# Editing a minibinder against a DUF3347 domain-containing protein

Let's begin with the surface our binder covers. It lies mainly near the C-terminus of the target, a DUF3347 domain-containing protein, and most of it is loop. It offers greasy methionines, exposed backbone and acidic side chains, including a glutamate on a neighbouring strand.

Here is the target: MRTITNFVITLAAVTLFAACSNPQKTAESNAHEGHSHAAGEGHAETTEKSVAAVSLKDDKLNAVYQHYVHLTNALVKGDVAEAKVAANAIELGAKDLANGASLASSVAKIGSAADVDAQRIAYAELSTNFIERVKASGLSSGEVYVDYCPMALNDKGASWLSNQKEIKNPYFGENMLACGEVKETIK

And here is our starting binder, with 65 residues and three helices: MDEEERKNERKIEKLMEWIRERIERNGGMTENDREIIKEVYEYLKKKMKDKERVEEMFEEFYREN

Structure prediction before any mutation:
Amino acid sequence: MRTITNFVITLAAVTLFAACSNPQKTAESNAHEGHSHAAGEGHAETTEKSVAAVSLKDDKLNAVYQHYVHLTNALVKGDVAEAKVAANAIELGAKDLANGASLASSVAKIGSAADVDAQRIAYAELSTNFIERVKASGLSSGEVYVDYCPMALNDKGASWLSNQKEIKNPYFGENMLACGEVKETIK
Amino acid sequence: MDEEERKNERKIEKLMEWIRERIERNGGMTENDREIIKEVYEYLKKKMKDKERVEEMFEEFYREN
């Protein structure tokens, strides 16, 4: 079994993180990159994203969706406090949405959860709601991906939305970051 | 093997079937599939008591492709 042996070897080689690293370069992302602060730097913001930014046709839903993206990223990091902040923003924005009470119920559970696992359970319910709403709205630019991981929620499986094809699993975070696949593309 | 371990083995088998389906769709194992398999292997070795059983199941999976 060469293949299995190979990934084990990779694990061992990593202990030499003098390069841990990248940090030197990180500086720039910015720098010429003033980044968010230097207004005048000409925004030499070279982003790898040449893909059009995601925008939904429903303006109010679009604003709330940005907080859903924030929530997803918080769960990828396993950051309970950041997830609560994002959930609170969704709850506030849901007041302007048709049948927004359904979103508010799910995000209230995220806001009151004791740990990230409880947040992820409620997030699955919220994601199902968002998937339906984003499909109904349609996009004015970009693409949104419906992702799925069969192991999520004790192998019940669960879905989520992302703006990128790259899988970053919010149900497992670092424990199984790559677990998932794009099931559907919303254009 | 206790009941929890049996449940975990069934979960592994379901996951392996999912990966086989991806391999068939893609016409072979992709780099992304290898990353998923590696992550699942490491995750399951943490969860299961019988570490050798996990290794055996994954070795068999690779042998079968």

Nothing here is measured in a lab: the structures are predicted, and each effect is judged by how the prediction rates the interface. We compare every mutant with the parent sequence, meaning the best design so far.

## E55R

We start on binder helix 3, reversing the charge of E55, which has no lasting contact with the target. The modelled interaction is essentially unchanged, and the edit is not kept. Arginine finds no partner either, which probably explains the result. Binder W18 loses its contact with target C179, at no apparent cost.

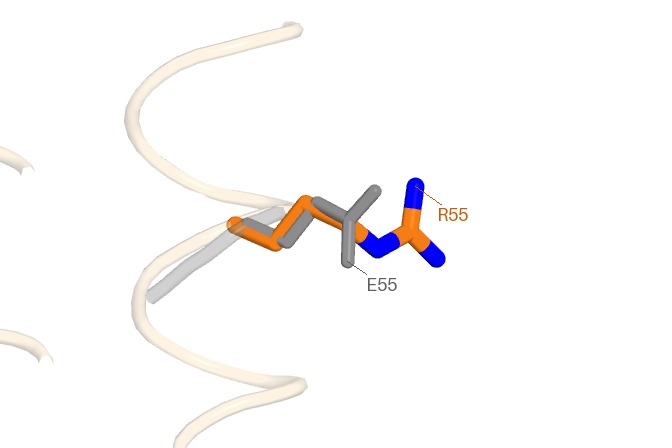
Binder edit E55R, with the old side chain gray and the new one orange; target residues, blue in these close-ups, are too distant to draw here. Dashes in these pictures mark polar contacts in a single prediction; a bond that most other predictions lack is treated as absent in the text.

## E59K

A turn further along, binder E59 rests against target M1, and we make it a lysine. This mutant underperforms in silico, so E59 stays. The M1 contact disappears and the binder shifts: its W18 leaves target C179, and its Y43 trades target N175 for M151. The cost may come from the lost contact or from that wider rearrangement.

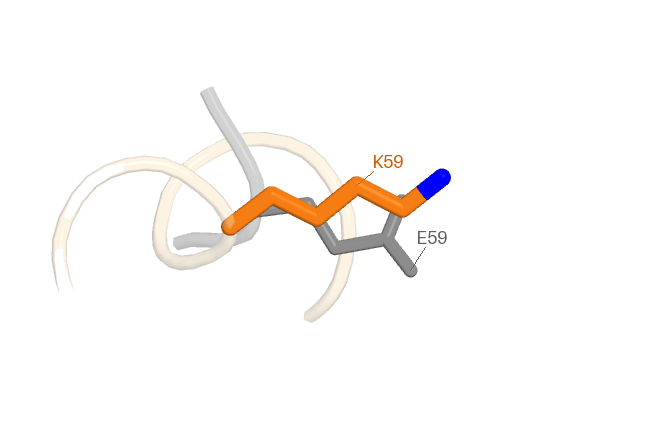
E59K, with the old binder laid onto the new pose and no target residue near enough to draw.

## N8L+E35K+V40F

Now take three edits at once. N8, on helix 1, has no regular partner. On helix 2, E35 lies against target A178, and V40 against target M151 and M176. The modelled interaction gets stronger, and this becomes the parent sequence.

L8 remains out of contact, K35 only grazes A178, and F40 meets the same methionines. As the binder moves, its K14 reaches target M151 and its K11 stops packing against target D155. We can't tell which edit deserves the credit.

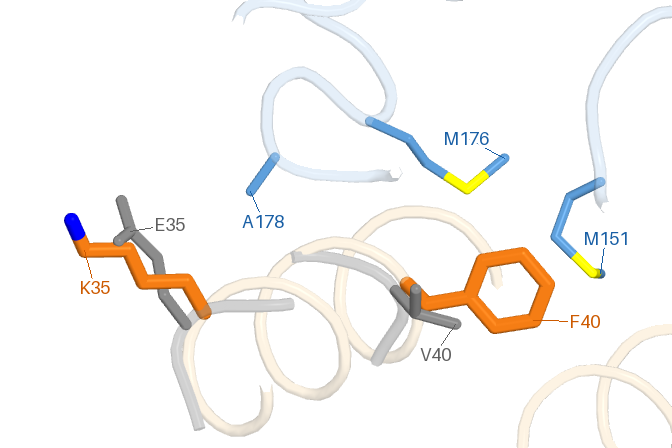
V40F and E35K beside target M151, M176 and A178, with the old binder laid onto the new pose.

## W18K

On helix 1, W18 spreads its rings across target P150, C179, G180 and E181. What happens with lysine there? The edit is expected to hurt badly, and we keep the tryptophan. The mutant has no reliable placement on the target. Presumably a thin, charged chain cannot replace a broad aromatic face, even with a glutamate nearby.

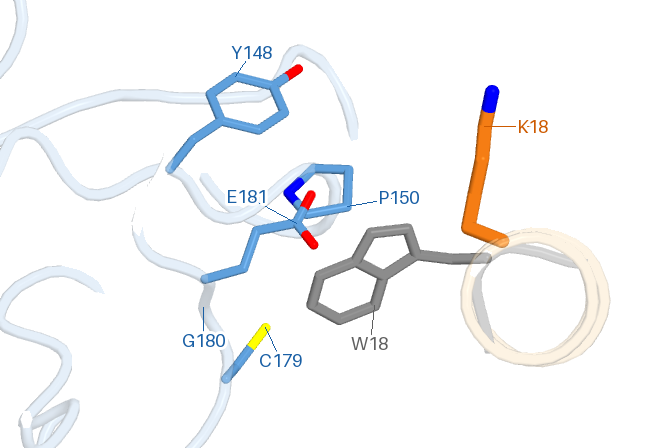
W18K laid onto the parent's pose, with target Y148, P150, C179, G180 and E181.

## E39F

E39, on helix 2, lies along target M176, L177 and A178 and hydrogen-bonds to the backbone of L177 and A178. With phenylalanine in its place, the modelled interaction gets far weaker, so the parent sequence stands. The prediction no longer settles on a binding arrangement. A carboxylate can accept hydrogen bonds from backbone amides, and losing that ability is the likely problem.

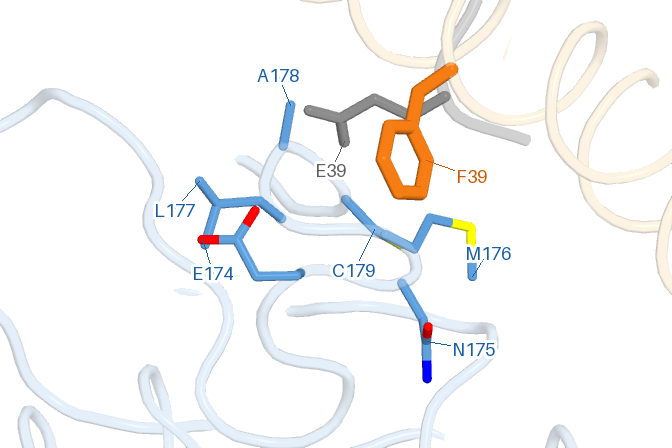
E39F beside the target stretch from E174 to C179.

## T30I

Next we put isoleucine at T30, a binder loop position with no persistent target contact. In silico it's a draw, and threonine stays. The pose adjusts and binder I36 picks up target C179, but I30 itself engages nothing consistently, which may be why it matters so little.

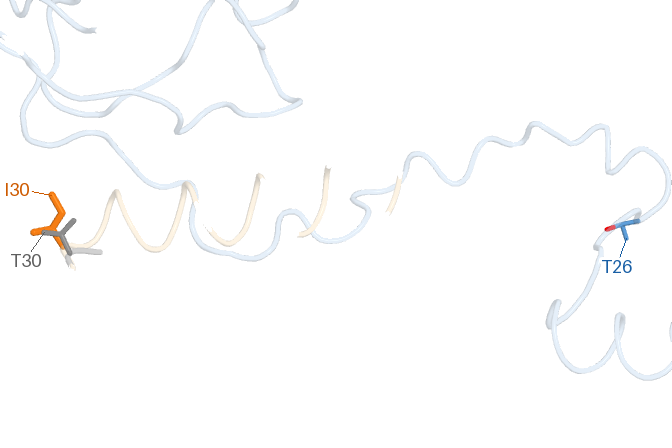
Binder edit T30I, with target T26.

## I36A+E39D+F40G

Here three side chains on helix 2 shrink. I36 touches target A178, E39 holds the backbone of target L177 and A178, and F40 covers target M151 and M176. The mutant performs about as well as the parent sequence in silico and is not carried forward.

A36 still meets A178, D39 keeps the backbone hydrogen bonds, and G40 just brushes M176. In the shifted pose, binder N32 bonds to the backbone of target G180, while binder R22 exchanges its salt bridge to target E181 for packing. A shorter carboxylate seems able to serve at position 39, although gains and losses among these edits could be cancelling.

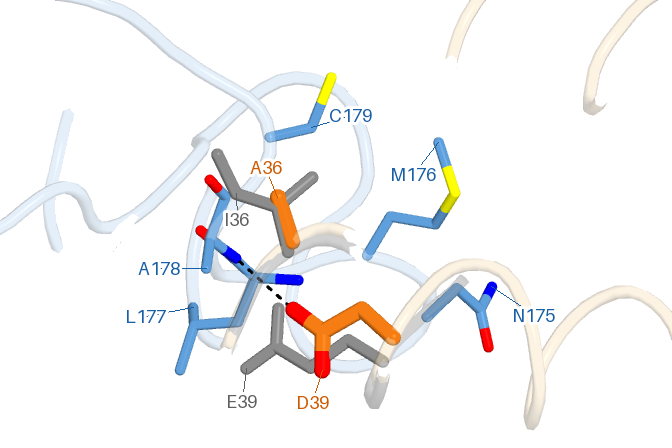
E39D and I36A with target N175 to C179, the old binder laid onto the new pose.

## R25M

Back on helix 1, R25 forms a salt bridge with target E181. We swap in methionine, which is long but uncharged. The modelled interaction weakens, and the edit is dropped. M25 makes no lasting contact, and although binder I36 gains target C179, that apparently cannot repay the lost charge pair.

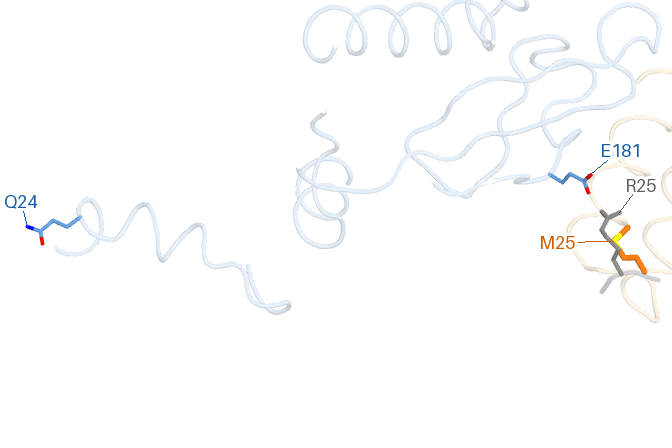
Binder edit R25M, with target Q24 and E181.

## R22V

One turn away, R22 also pairs with target E181, and it hydrogen-bonds to the backbone of target G180. Change it to valine, and the mutant underperforms severely in silico, so arginine stays. No dependable pose emerges. Valine most likely lacks both the reach and the polar groups this site calls for.

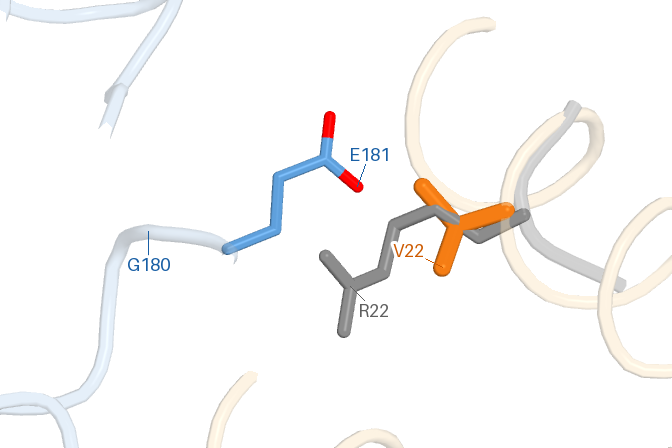
R22V laid onto the parent's pose, with target G180 and E181.

## W18F

We return to W18, lying over target P150 and C179 to E181, and try phenylalanine. This edit is expected to hurt, though less than lysine, and it isn't kept. F18 retains P150, G180 and E181 but misses C179, while binder K11 gains a hydrogen bond to the backbone of target M151.

Remember that the C179 contact also vanished with E55R, without penalty. So overall ring area may explain this better than any single contact.

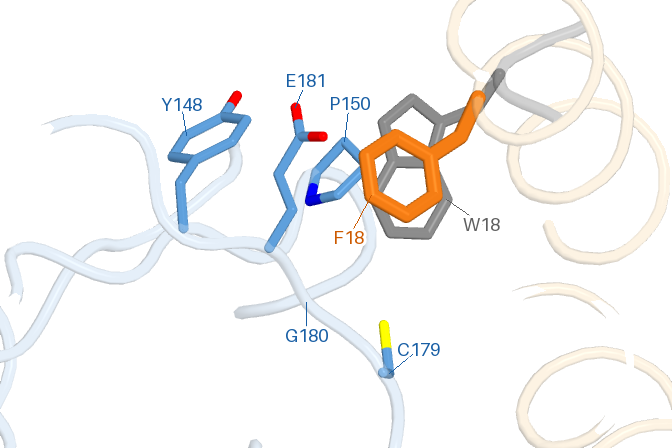
W18F among target Y148, P150, C179, G180 and E181.

## E39Y+E60K+E64M

This mutant replaces three glutamates: E39, which grips the target loop from M176 to A178, and E60 and E64, which have no steady partners from their places on helix 3. The modelled interaction gets much weaker, and we keep none of the edits. The binder can't be placed with any certainty. E39Y is the natural suspect, given what phenylalanine does there, but this combination doesn't isolate it.

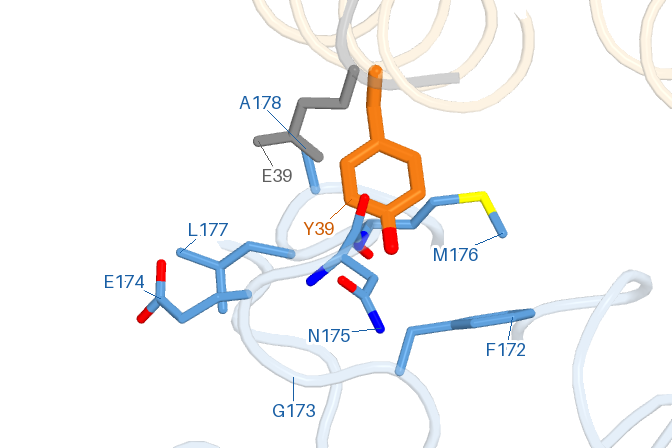
E39Y laid onto the parent's pose, with target F172 to A178.

## F40P

What about proline at F40, whose ring sits against target M151 and M176? It underperforms in silico by a wide margin, leaving the parent sequence as it is. P40 reaches only M176, and binder I36 and E39 both lose their packing on target A178. Proline has no amide hydrogen to give a helix, so it plausibly distorts helix 2 right beside E39.

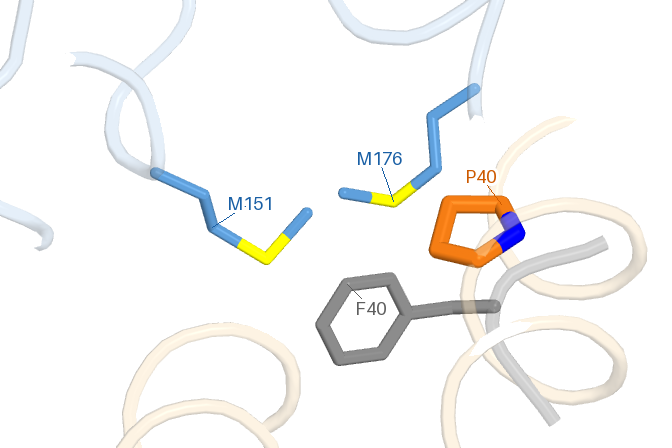
F40P with target M151 and M176, the old binder laid onto the new pose.

## E60M

Now E60, which has no regular contact from helix 3, is changed alone to methionine. Predicted binding holds level, and we leave the edit behind. The pose moves, but M60 finds no partner, suggesting that this position contributes little to the interface.

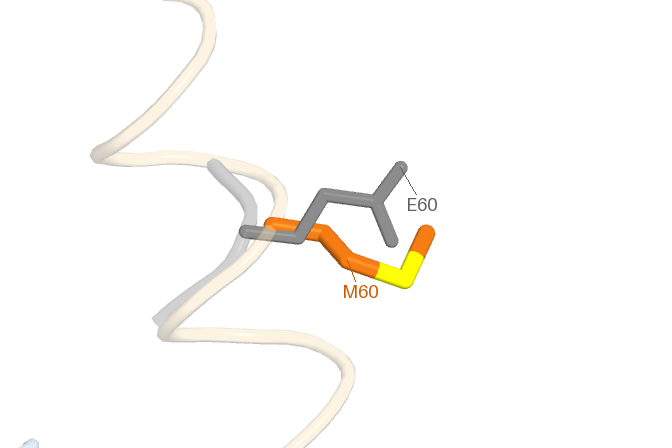
E60M, with the old binder laid onto the new pose and no target residue within drawing range.

## N32A

N32 sits early in helix 2, without a stable target contact in the parent sequence. We trim it to alanine. The edit is expected to help, and it joins the parent sequence. A32 has no partner either, but the binder shifts and its K14 gains a hydrogen bond to the backbone of target D155. Local contacts don't explain the gain; perhaps alanine steadies the helix.

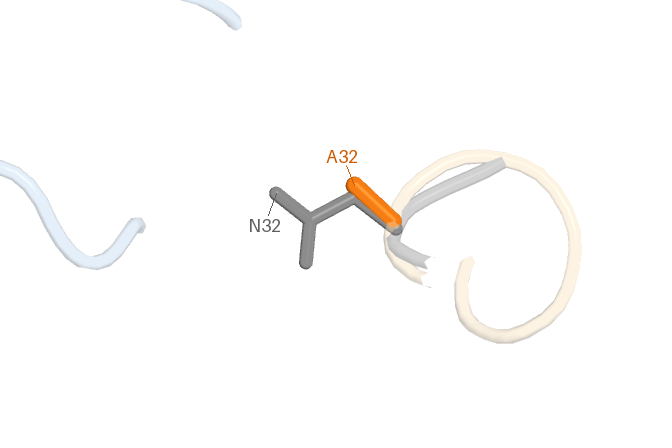
N32A, with the old binder laid onto the new pose and no target residue close enough to show.

## F40G

This time glycine alone replaces F40, removing the ring that meets target M151 and M176. The mutant outperforms the parent sequence in silico, and we carry it forward. G40 hardly reaches M176, but in the new pose binder K11 hydrogen-bonds to target N154, and binder Y43 meets target F172.

Removing bulk may let the helices settle differently, without the backbone constraint of proline. The same edit was part of a neutral combination earlier, so its benefit may depend on its neighbours.

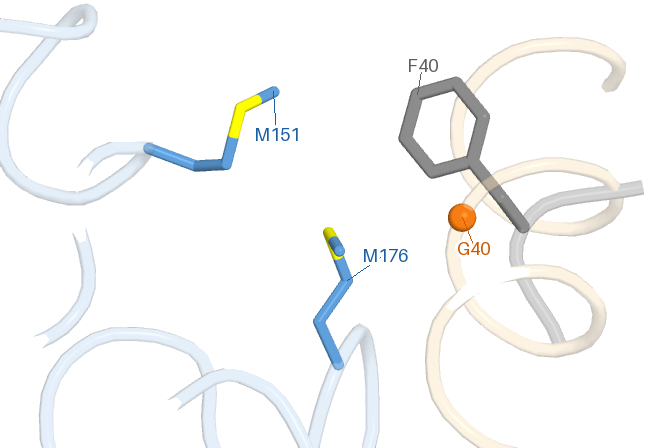
F40G beside target M151 and M176.

## N8L+N32A+E35K+V40G: what this target wants

These are the net edits in our best design, which far outperforms the starting binder in silico and has a confidently predicted interface.

Its sequence is: MDEEERKLERKIEKLMEWIRERIERNGGMTEADRKIIKEGYEYLKKKMKDKERVEEMFEEFYREN

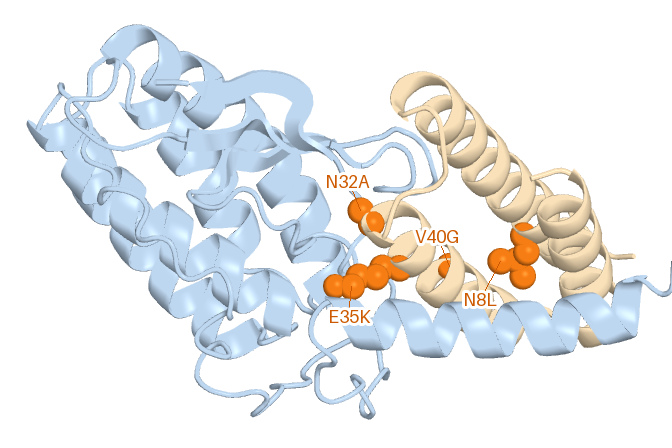
The final complex, with the target pale blue, the binder pale orange and the side chains that differ from the start as orange spheres.

So what do the predictions favor? On binder helix 1, they favor a broad aromatic at position 18, with tryptophan ahead of phenylalanine, and arginines at 22 and 25 facing target E181. Binder K11, K14 and L15 cover the target's P150, M151, N154 and D155 patch, though none is tested by an edit.

On helix 2, they favor a carboxylate at position 39 for the backbone of target L177 and A178. Around it, binder K35 and I36 rest on A178, and Y43 lies against target F172, N175 and M176. Alanine at 32 and glycine at 40 are preferred in this setting, despite little or no direct contact. Helix 3 makes no steady contact in the final model, although E59K was expected to hurt the starting design.

The predictions argue against shrinking binder W18, replacing the arginines at 22 and 25 with nonpolar residues, putting an aromatic ring at 39, or placing proline at 40.